# Recognizing a Helical Surface on an AraC Family Regulator

A protein surface that mixes exposed hydrocarbon with charged groups poses a double problem. A partner must cover the nonpolar side chains while compensating any polar group that it deprives of water. The target here, an AraC family transcriptional regulator from the Enterobacter cloacae complex, presented such a surface, with leucine and methionine lying among arginine, lysine and glutamine.

Target sequence: MQIQAWIKANCASDISMQNLADMAGMSLRNFNRRFKNATDMSPLQYLLTARIELAMNMLQSTNLCIQEIANAVGYQDIAHFNRQFKHKTTVSPGDYRKTVRAKMFSA

The starting design was a minibinder of 86 residues: MKAELKAEPRAKLKAEIKAELKELKKKEKNPDKKLFYEELIAAVEDLDEEEIKEKLKYAEELFDDKEELEAVKKVYKKVKKAVKNQ

Co-folded model of the target and the binder:
């Protein structure tokens, strides 16, 4: 029933809107509206945000290369991942890693 | 009678828009773009111009290909025309 939590837990997987609506027990139309009202995002926007947040976590906590992180969070095309990451965070994944690790060791 | 005639072209235009989007979804290999088309089809069912406008903005983040983005913008223009008739 907690669709938001399910999306976060499964963000690397293929997701269809019909499956989400079925899980919520409502029509596609009603689901789309209710989800937007609850989150201020469409299901797709929420999914992509969740993926970028997971990638940010992995950039901080692992030494995986950018391509490996992109694949792990559900992107097959690293160029697409880099653009999406930059749109969401305003910096490249590499720059984000540098910044976040500098803050972690100086605090 | 006039209202019925306007409703018939509007319903036909809505059906055409949905059919075009279903074809785009069918040809699409990227699951995220498939999900986008599913969301857009749902918004077109209500002819919700505001929701479709919001999805067009988000399309710029999802579609880096100008040709794909132009196809989505074309759908928006068709919806706007359908709404304008009522």
């Amino acid at each position: 029933m907690q669709i938001q939590a399910w999306i976060k837990a499964n963000c690397a997987s293929d997701i269809s809107m019909q499956n989400l609506a079925d899980m919520a027990g409502m029509s596609l139309r009603n689901f789309n509206r209710r989800f937007k009202n609850a989150t201020d995002m469409s299901p797709l926007q929420y999914l992509l945000t969740a993926r970028i947040e997971l990638a940010m976590n992995m950039l901080q906590s692992t030494n995986l290369c950018i391509q490996e992180i992109a694949n792990a969070v559900g992107y097959q095309d690293i160029a697409h991942f880099n653009r999406q990451f930059k749109h969401k965070t305003t910096v490249s994944p590499g720059d984000y890693r540098k910044t976040v690790r500098a803050k972690m060791f100086s605090a | 009678m006039k209202a019925e005639l306007k409703a018939e072209p509007r319903a036909k235009l809505k059906a055409e828009i949905k059919a075009e989007l279903k074809e785009l979804k069918k040809k699409e290999k990227n699951p995220d773009k498939k999900l986008f088309y599913e969301e857009l089809i749902a918004a077109v069912e209500d002819l919700d111009e505001e929701e479709i406008k919001e999805k067009l903005k988000y399309a710029e983040e999802l579609f880096d290909d100008k040709e794909e983005l132009e196809a989505v913008k074309k759908v928006y223009k068709k919806v706007k025309k359908a709404v304008k008739n009522q």

All structures and effects on binding described here came from computation, with no experimental measurement. Each variant was compared with the parent sequence, meaning the best design up to that point.

Initially, the binder's second and third helices lay across target Met17, Leu44 and Leu48, while its acidic side chains formed salt bridges with target Arg29, Arg33, Lys36, Arg51 and Arg83.

## The second helix and the target backbone

Glu39Leu, in the binder's second helix, was predicted to diminish binding greatly. Glu39 had hydrogen-bonded to target Ser42 and the backbone of Leu44, while resting against Met17 and Leu44. Leucine could offer nonpolar contact but no side-chain hydrogen bonds, and the variant could not be placed reliably on the target.

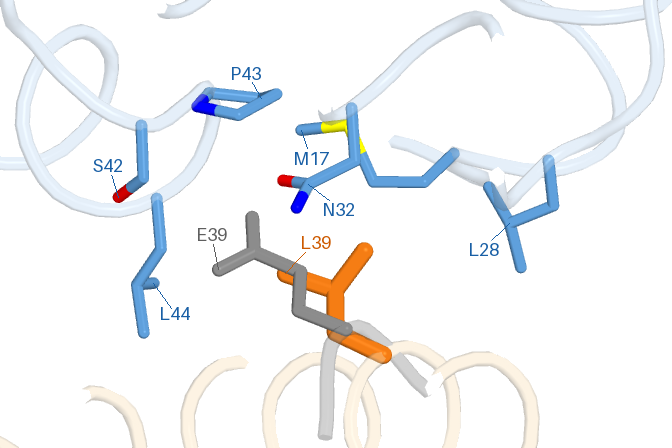
Glu39Leu is shown with the old side chain in gray, the new one in orange, and target residues, including Met17, Ser42 and Leu44, in blue. Throughout, dashed lines are the polar contacts of just the one model drawn; a bond that most other predictions lack is treated as absent in the text.

Glu39Ala made the design far less likely to bind, by the model. Again no dependable arrangement emerged. Since a small side chain also failed, the missing hydrogen bonds seemed a better explanation than crowding, and glutamate was retained.

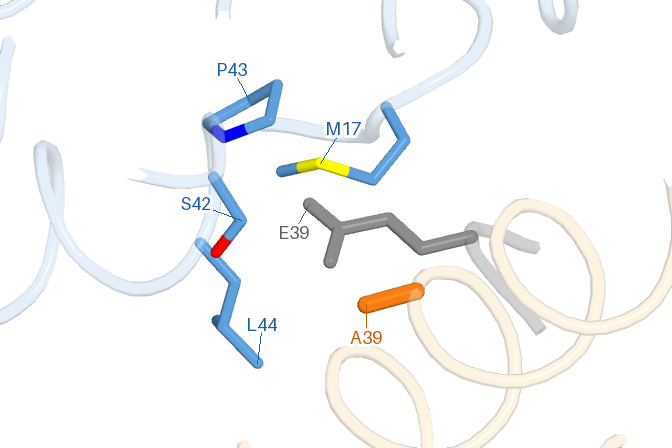
Glu39Ala is shown beside target Met17, Ser42, Pro43 and Leu44.

## The leucine patch and its surroundings

With Tyr58Phe, in the third helix, the binder was predicted to bind more tightly, and this variant became the parent sequence. Both rings lay against target Leu44, Gln45 and Leu48, suggesting that this largely nonpolar patch had no use for the hydroxyl. Elsewhere, binder Asp64 gained a hydrogen bond to target His80, while binder Pro31, Phe36 and Glu38 lost contact with target Asp14, Leu44 and Ser16, respectively.

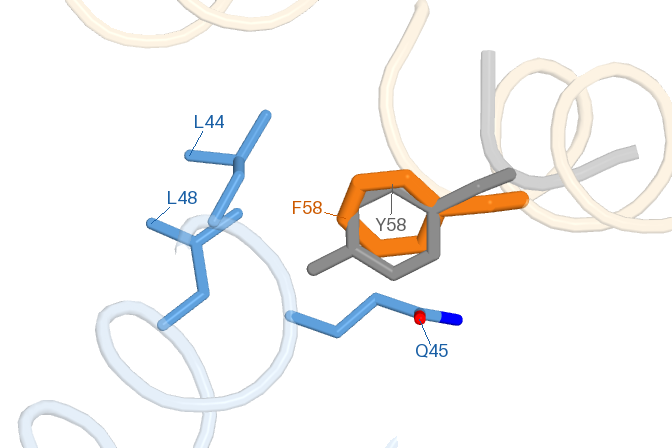
Tyr58Phe is shown with target Leu44, Gln45 and Leu48.

Lys33Phe, in the second helix, left predicted binding about the same and was not kept. The lysine had no steady partner, whereas the ring reached target His80. Binder Glu61 also gained a hydrogen bond to target His87, but binder Phe58 lost target Leu48, so gains and losses may have cancelled.

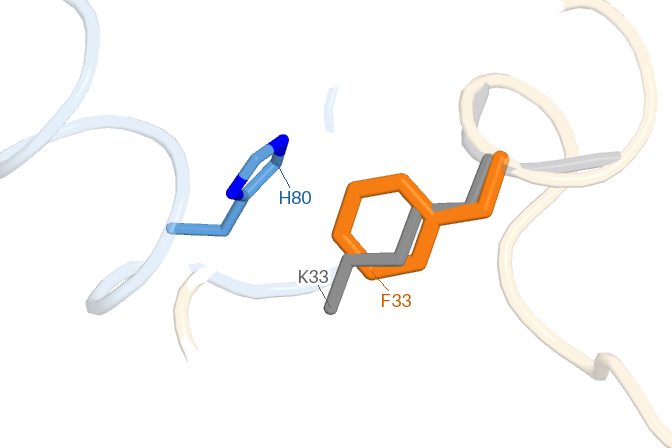
Lys33Phe is shown near target His80.

Phe58Leu was level with the parent sequence by the score. Leucine still met target Leu44 and Gln45, although both it and binder Asp32 lost touch with target Leu48. Renewed contacts from binder Pro31 and Phe36 may have compensated. Phenylalanine stayed.

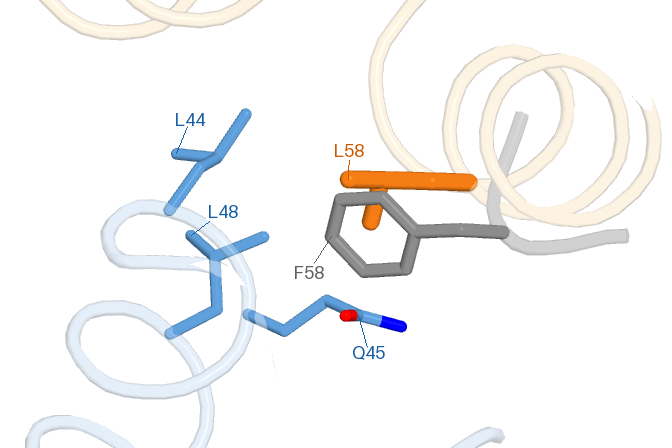
Phe58Leu is shown against target Leu44, Gln45 and Leu48.

The third-helix variant Lys55Arg was about as likely to bind as the parent sequence, by the model, and was set aside. Lysine had only grazed target Ser42, and arginine kept the positive charge without finding a lasting partner.

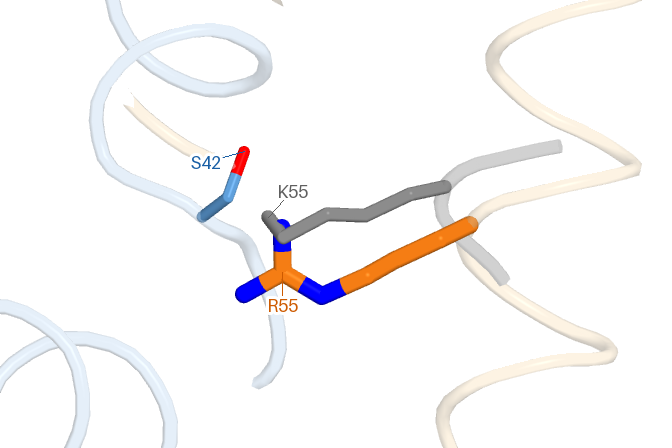
Lys55Arg is shown with target Ser42.

Phe58Met made no appreciable difference to predicted binding and was also passed over. Methionine behaved like leucine, keeping target Leu44 and Gln45, losing Leu48, and bringing the same shifts elsewhere. The position apparently accepted nonpolar side chains of several shapes.

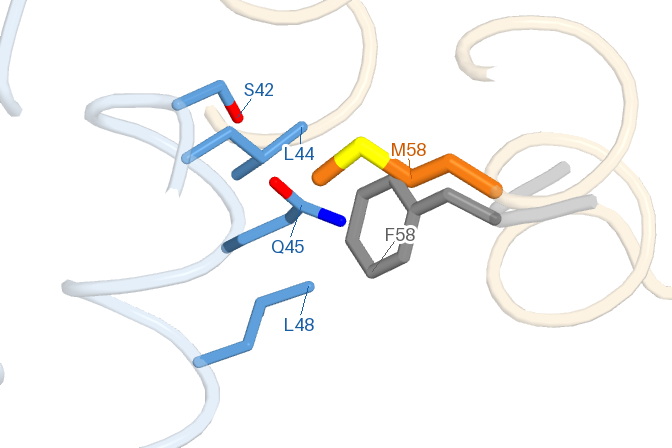
Phe58Met is shown among target Ser42, Leu44, Gln45 and Leu48.

## The carboxylates of the second helix

The Asp32Gly variant was predicted to bind far more weakly. Binder Asp32 had formed a salt bridge with target Arg51 and leaned against Leu48, and with glycine the model found no convincing complex. Losing the charge pair was a plausible cause, although glycine may also have loosened the helix.

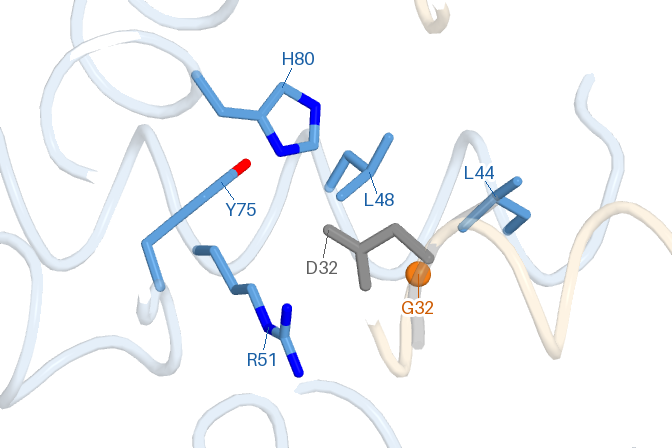
Asp32Gly is shown with target residues including Leu48, Arg51 and Tyr75.

Glu39Lys was far inferior by the score. The hydrogen bonds to target Ser42 and the Leu44 backbone gave way to an uncertain placement of the binder. A backbone NH needs an acceptor, which lysine's ammonium group cannot supply, and this probably contributed.

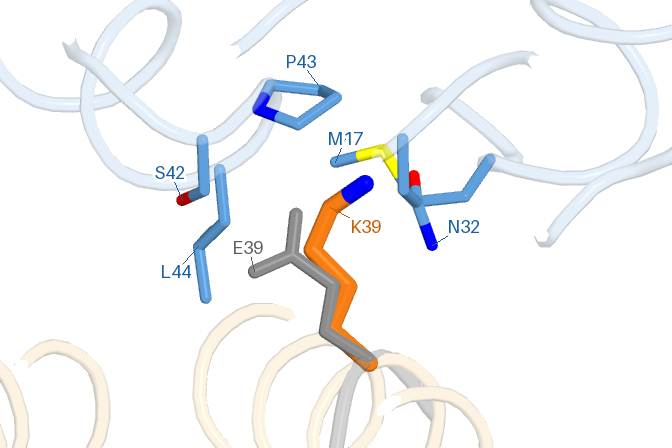
Glu39Lys is laid onto the earlier design's pose, near target Met17, Asn32, Ser42 and Leu44.

Glu39Gln was likewise predicted to diminish binding sharply. Despite resembling glutamate in shape, glutamine lost the hydrogen bonds and merely brushed target Ser42, Leu44 and their neighbors. New backbone hydrogen bonds from binder Glu61 and Leu62 to target Arg83 did not make up the difference. The site appeared to need a charged acceptor, and the parent sequence kept both Asp32 and Glu39.

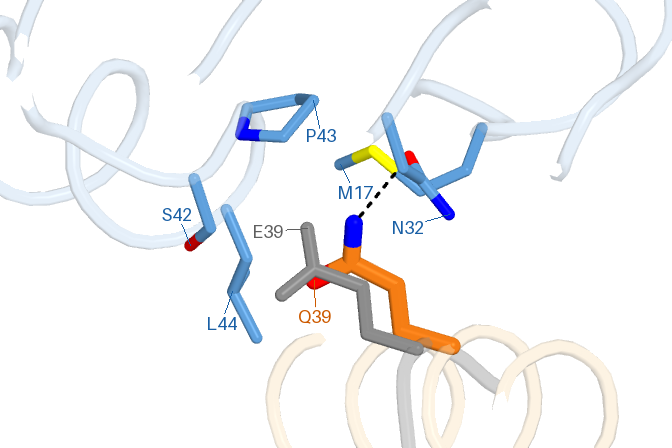
Glu39Gln is shown with target Met17, Asn32, Ser42, Pro43 and Leu44.

## The third helix near target Ser42 and Gln84

Lys55Tyr was predicted to boost binding greatly, and it joined Phe58 in the parent sequence. Tyrosine, like lysine, made only glancing contact with target Ser42, so its own contacts did not explain the gain. On the second helix, however, binder Glu38 now met target Leu28, and binder Ala42 met target Arg29. The ring may have helped indirectly, by adjusting how the helices sat.

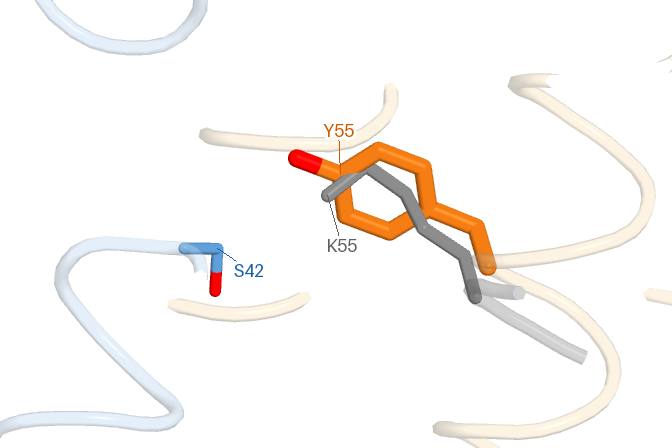
Lys55Tyr is shown beside target Ser42.

Leu62Asn made the design less likely to bind, by the model, and was dropped. Leucine had lain loosely near target Leu44, Leu48, His80, Arg83 and Gln84. Asparagine formed a hydrogen bond to Gln84, but the backbone hydrogen bond between binder Glu61 and that same residue disappeared. The change seemingly traded one polar contact for another while giving up nonpolar surface.

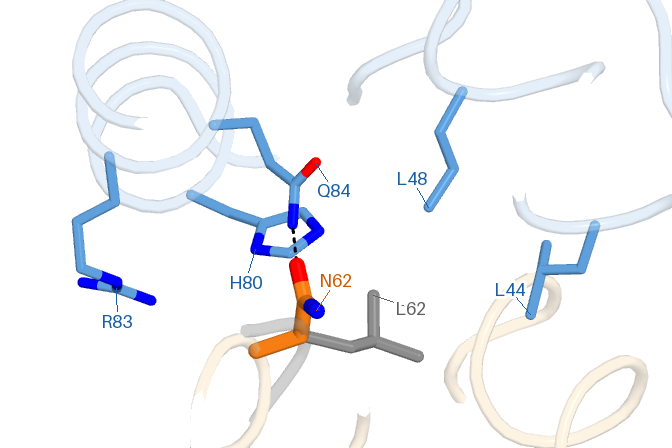
Leu62Asn is shown among target Leu44, Leu48, His80, Arg83 and Gln84.

## The second helix near target Met17 and Arg29

Ala42Tyr was predicted to bind much more weakly than the parent sequence. Alanine had fitted against target Leu28 and Arg29, whereas tyrosine kept only Leu28, although binder Glu38 gained contact with target Met17. The ring was probably too bulky for so close an approach, and alanine stayed.

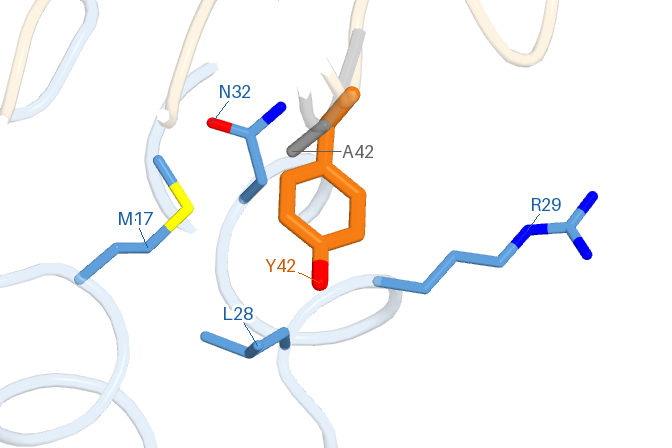
Ala42Tyr is shown with target Met17, Leu28, Arg29 and Asn32.

Glu39Gln, now made in the presence of Tyr55, was again far inferior by the score and was discarded. Glutamine settled against target Met17 and Leu44 but lacked glutamate's hydrogen bonds, and binder Ala42 lost target Arg29. Filling the space was apparently no substitute for the carboxylate.

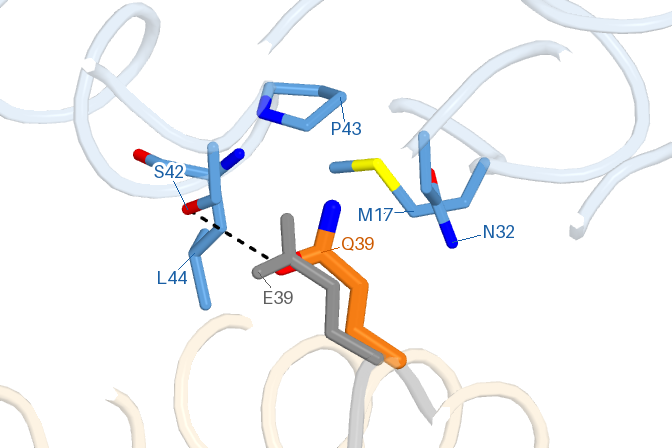
Glu39Gln is shown near target Met17, Asn32, Ser42, Pro43 and Leu44.

## The margins of the third helix

Leu62Ile left the modelled likelihood of binding essentially unchanged and was not adopted. Isoleucine kept light contact with target Leu44, His80 and Gln84, though no longer with Leu48 or Arg83. Together with the asparagine result, this suggested that nonpolar character mattered more here than exact shape.

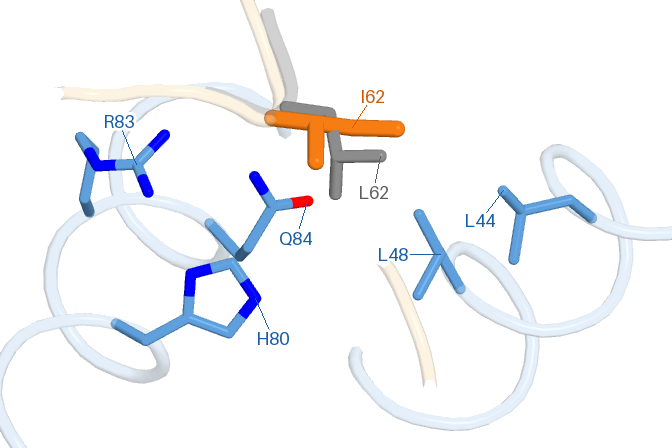
Leu62Ile is shown with target Leu44, Leu48, His80, Arg83 and Gln84.

Glu60Arg was neither superior nor inferior by the score, so the parent sequence stood. Glutamate had scarcely reached target Arg83, and arginine made no persistent contact. The position probably lay too far out for charge reversal to matter.

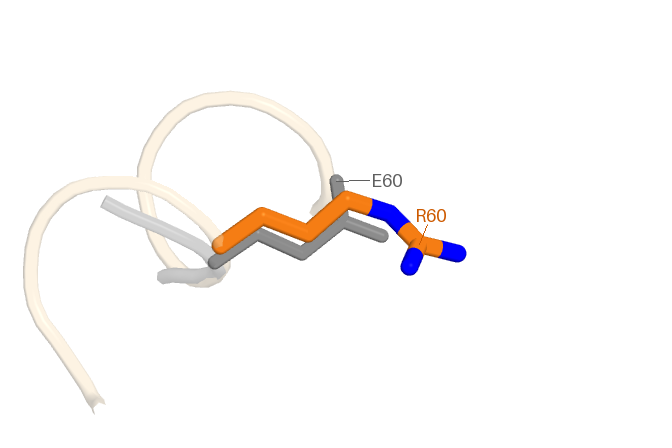
Glu60Arg is shown with no target residue close enough to be drawn.

Tyr55Phe was predicted to diminish binding, and tyrosine was retained. Removing the hydroxyl ended the faint contact with target Ser42. The hydroxyl therefore seemed useful here, unlike at binder position 58, although so slight a contact left the mechanism uncertain.

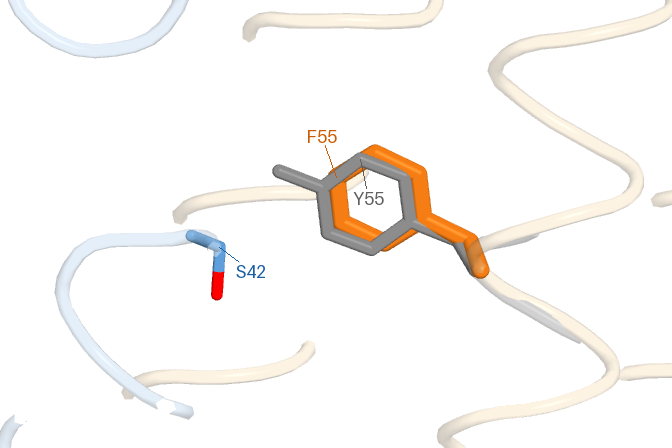
Tyr55Phe is shown near target Ser42.

## The interface as a whole

The best design carried Lys55Tyr/Tyr58Phe and was predicted to bind far more tightly than the starting design, with a confidently modelled interface.

Final sequence: MKAELKAEPRAKLKAEIKAELKELKKKEKNPDKKLFYEELIAAVEDLDEEEIKEYLKFAEELFDDKEELEAVKKVYKKVKKAVKNQ

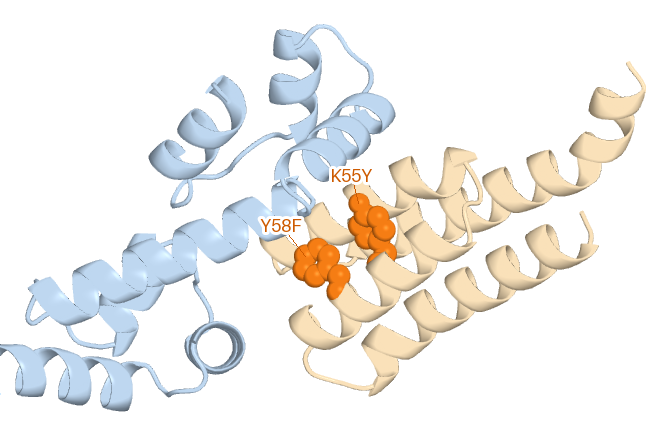
The final complex is shown with the target in pale blue, the binder in pale orange, and the side chains changed by Lys55Tyr/Tyr58Phe as orange spheres.

The predictions favored a binder that combined well-placed carboxylates with nonpolar cover. Binder Glu39, hydrogen-bonded to target Ser42 and the Leu44 backbone, tolerated none of the replacements tried, and binder Asp32, paired with target Arg51, could not be reduced to glycine. Binder Glu45, Asp46, Glu54 and Asp64 formed salt bridges with target Arg29, Arg33, Lys36 and Arg83, respectively, although their contributions were not tested.

Among the binder's uncharged positions, the model preferred phenylalanine, leucine or methionine at 58, tyrosine at 55, a small alanine at 42, and leucine or isoleucine at 62. The changes to avoid were neutralizing or reversing the charge at 39, removing the side chain at 32, placing a bulky ring at 42, putting a polar amide at 62, and stripping the hydroxyl from Tyr55.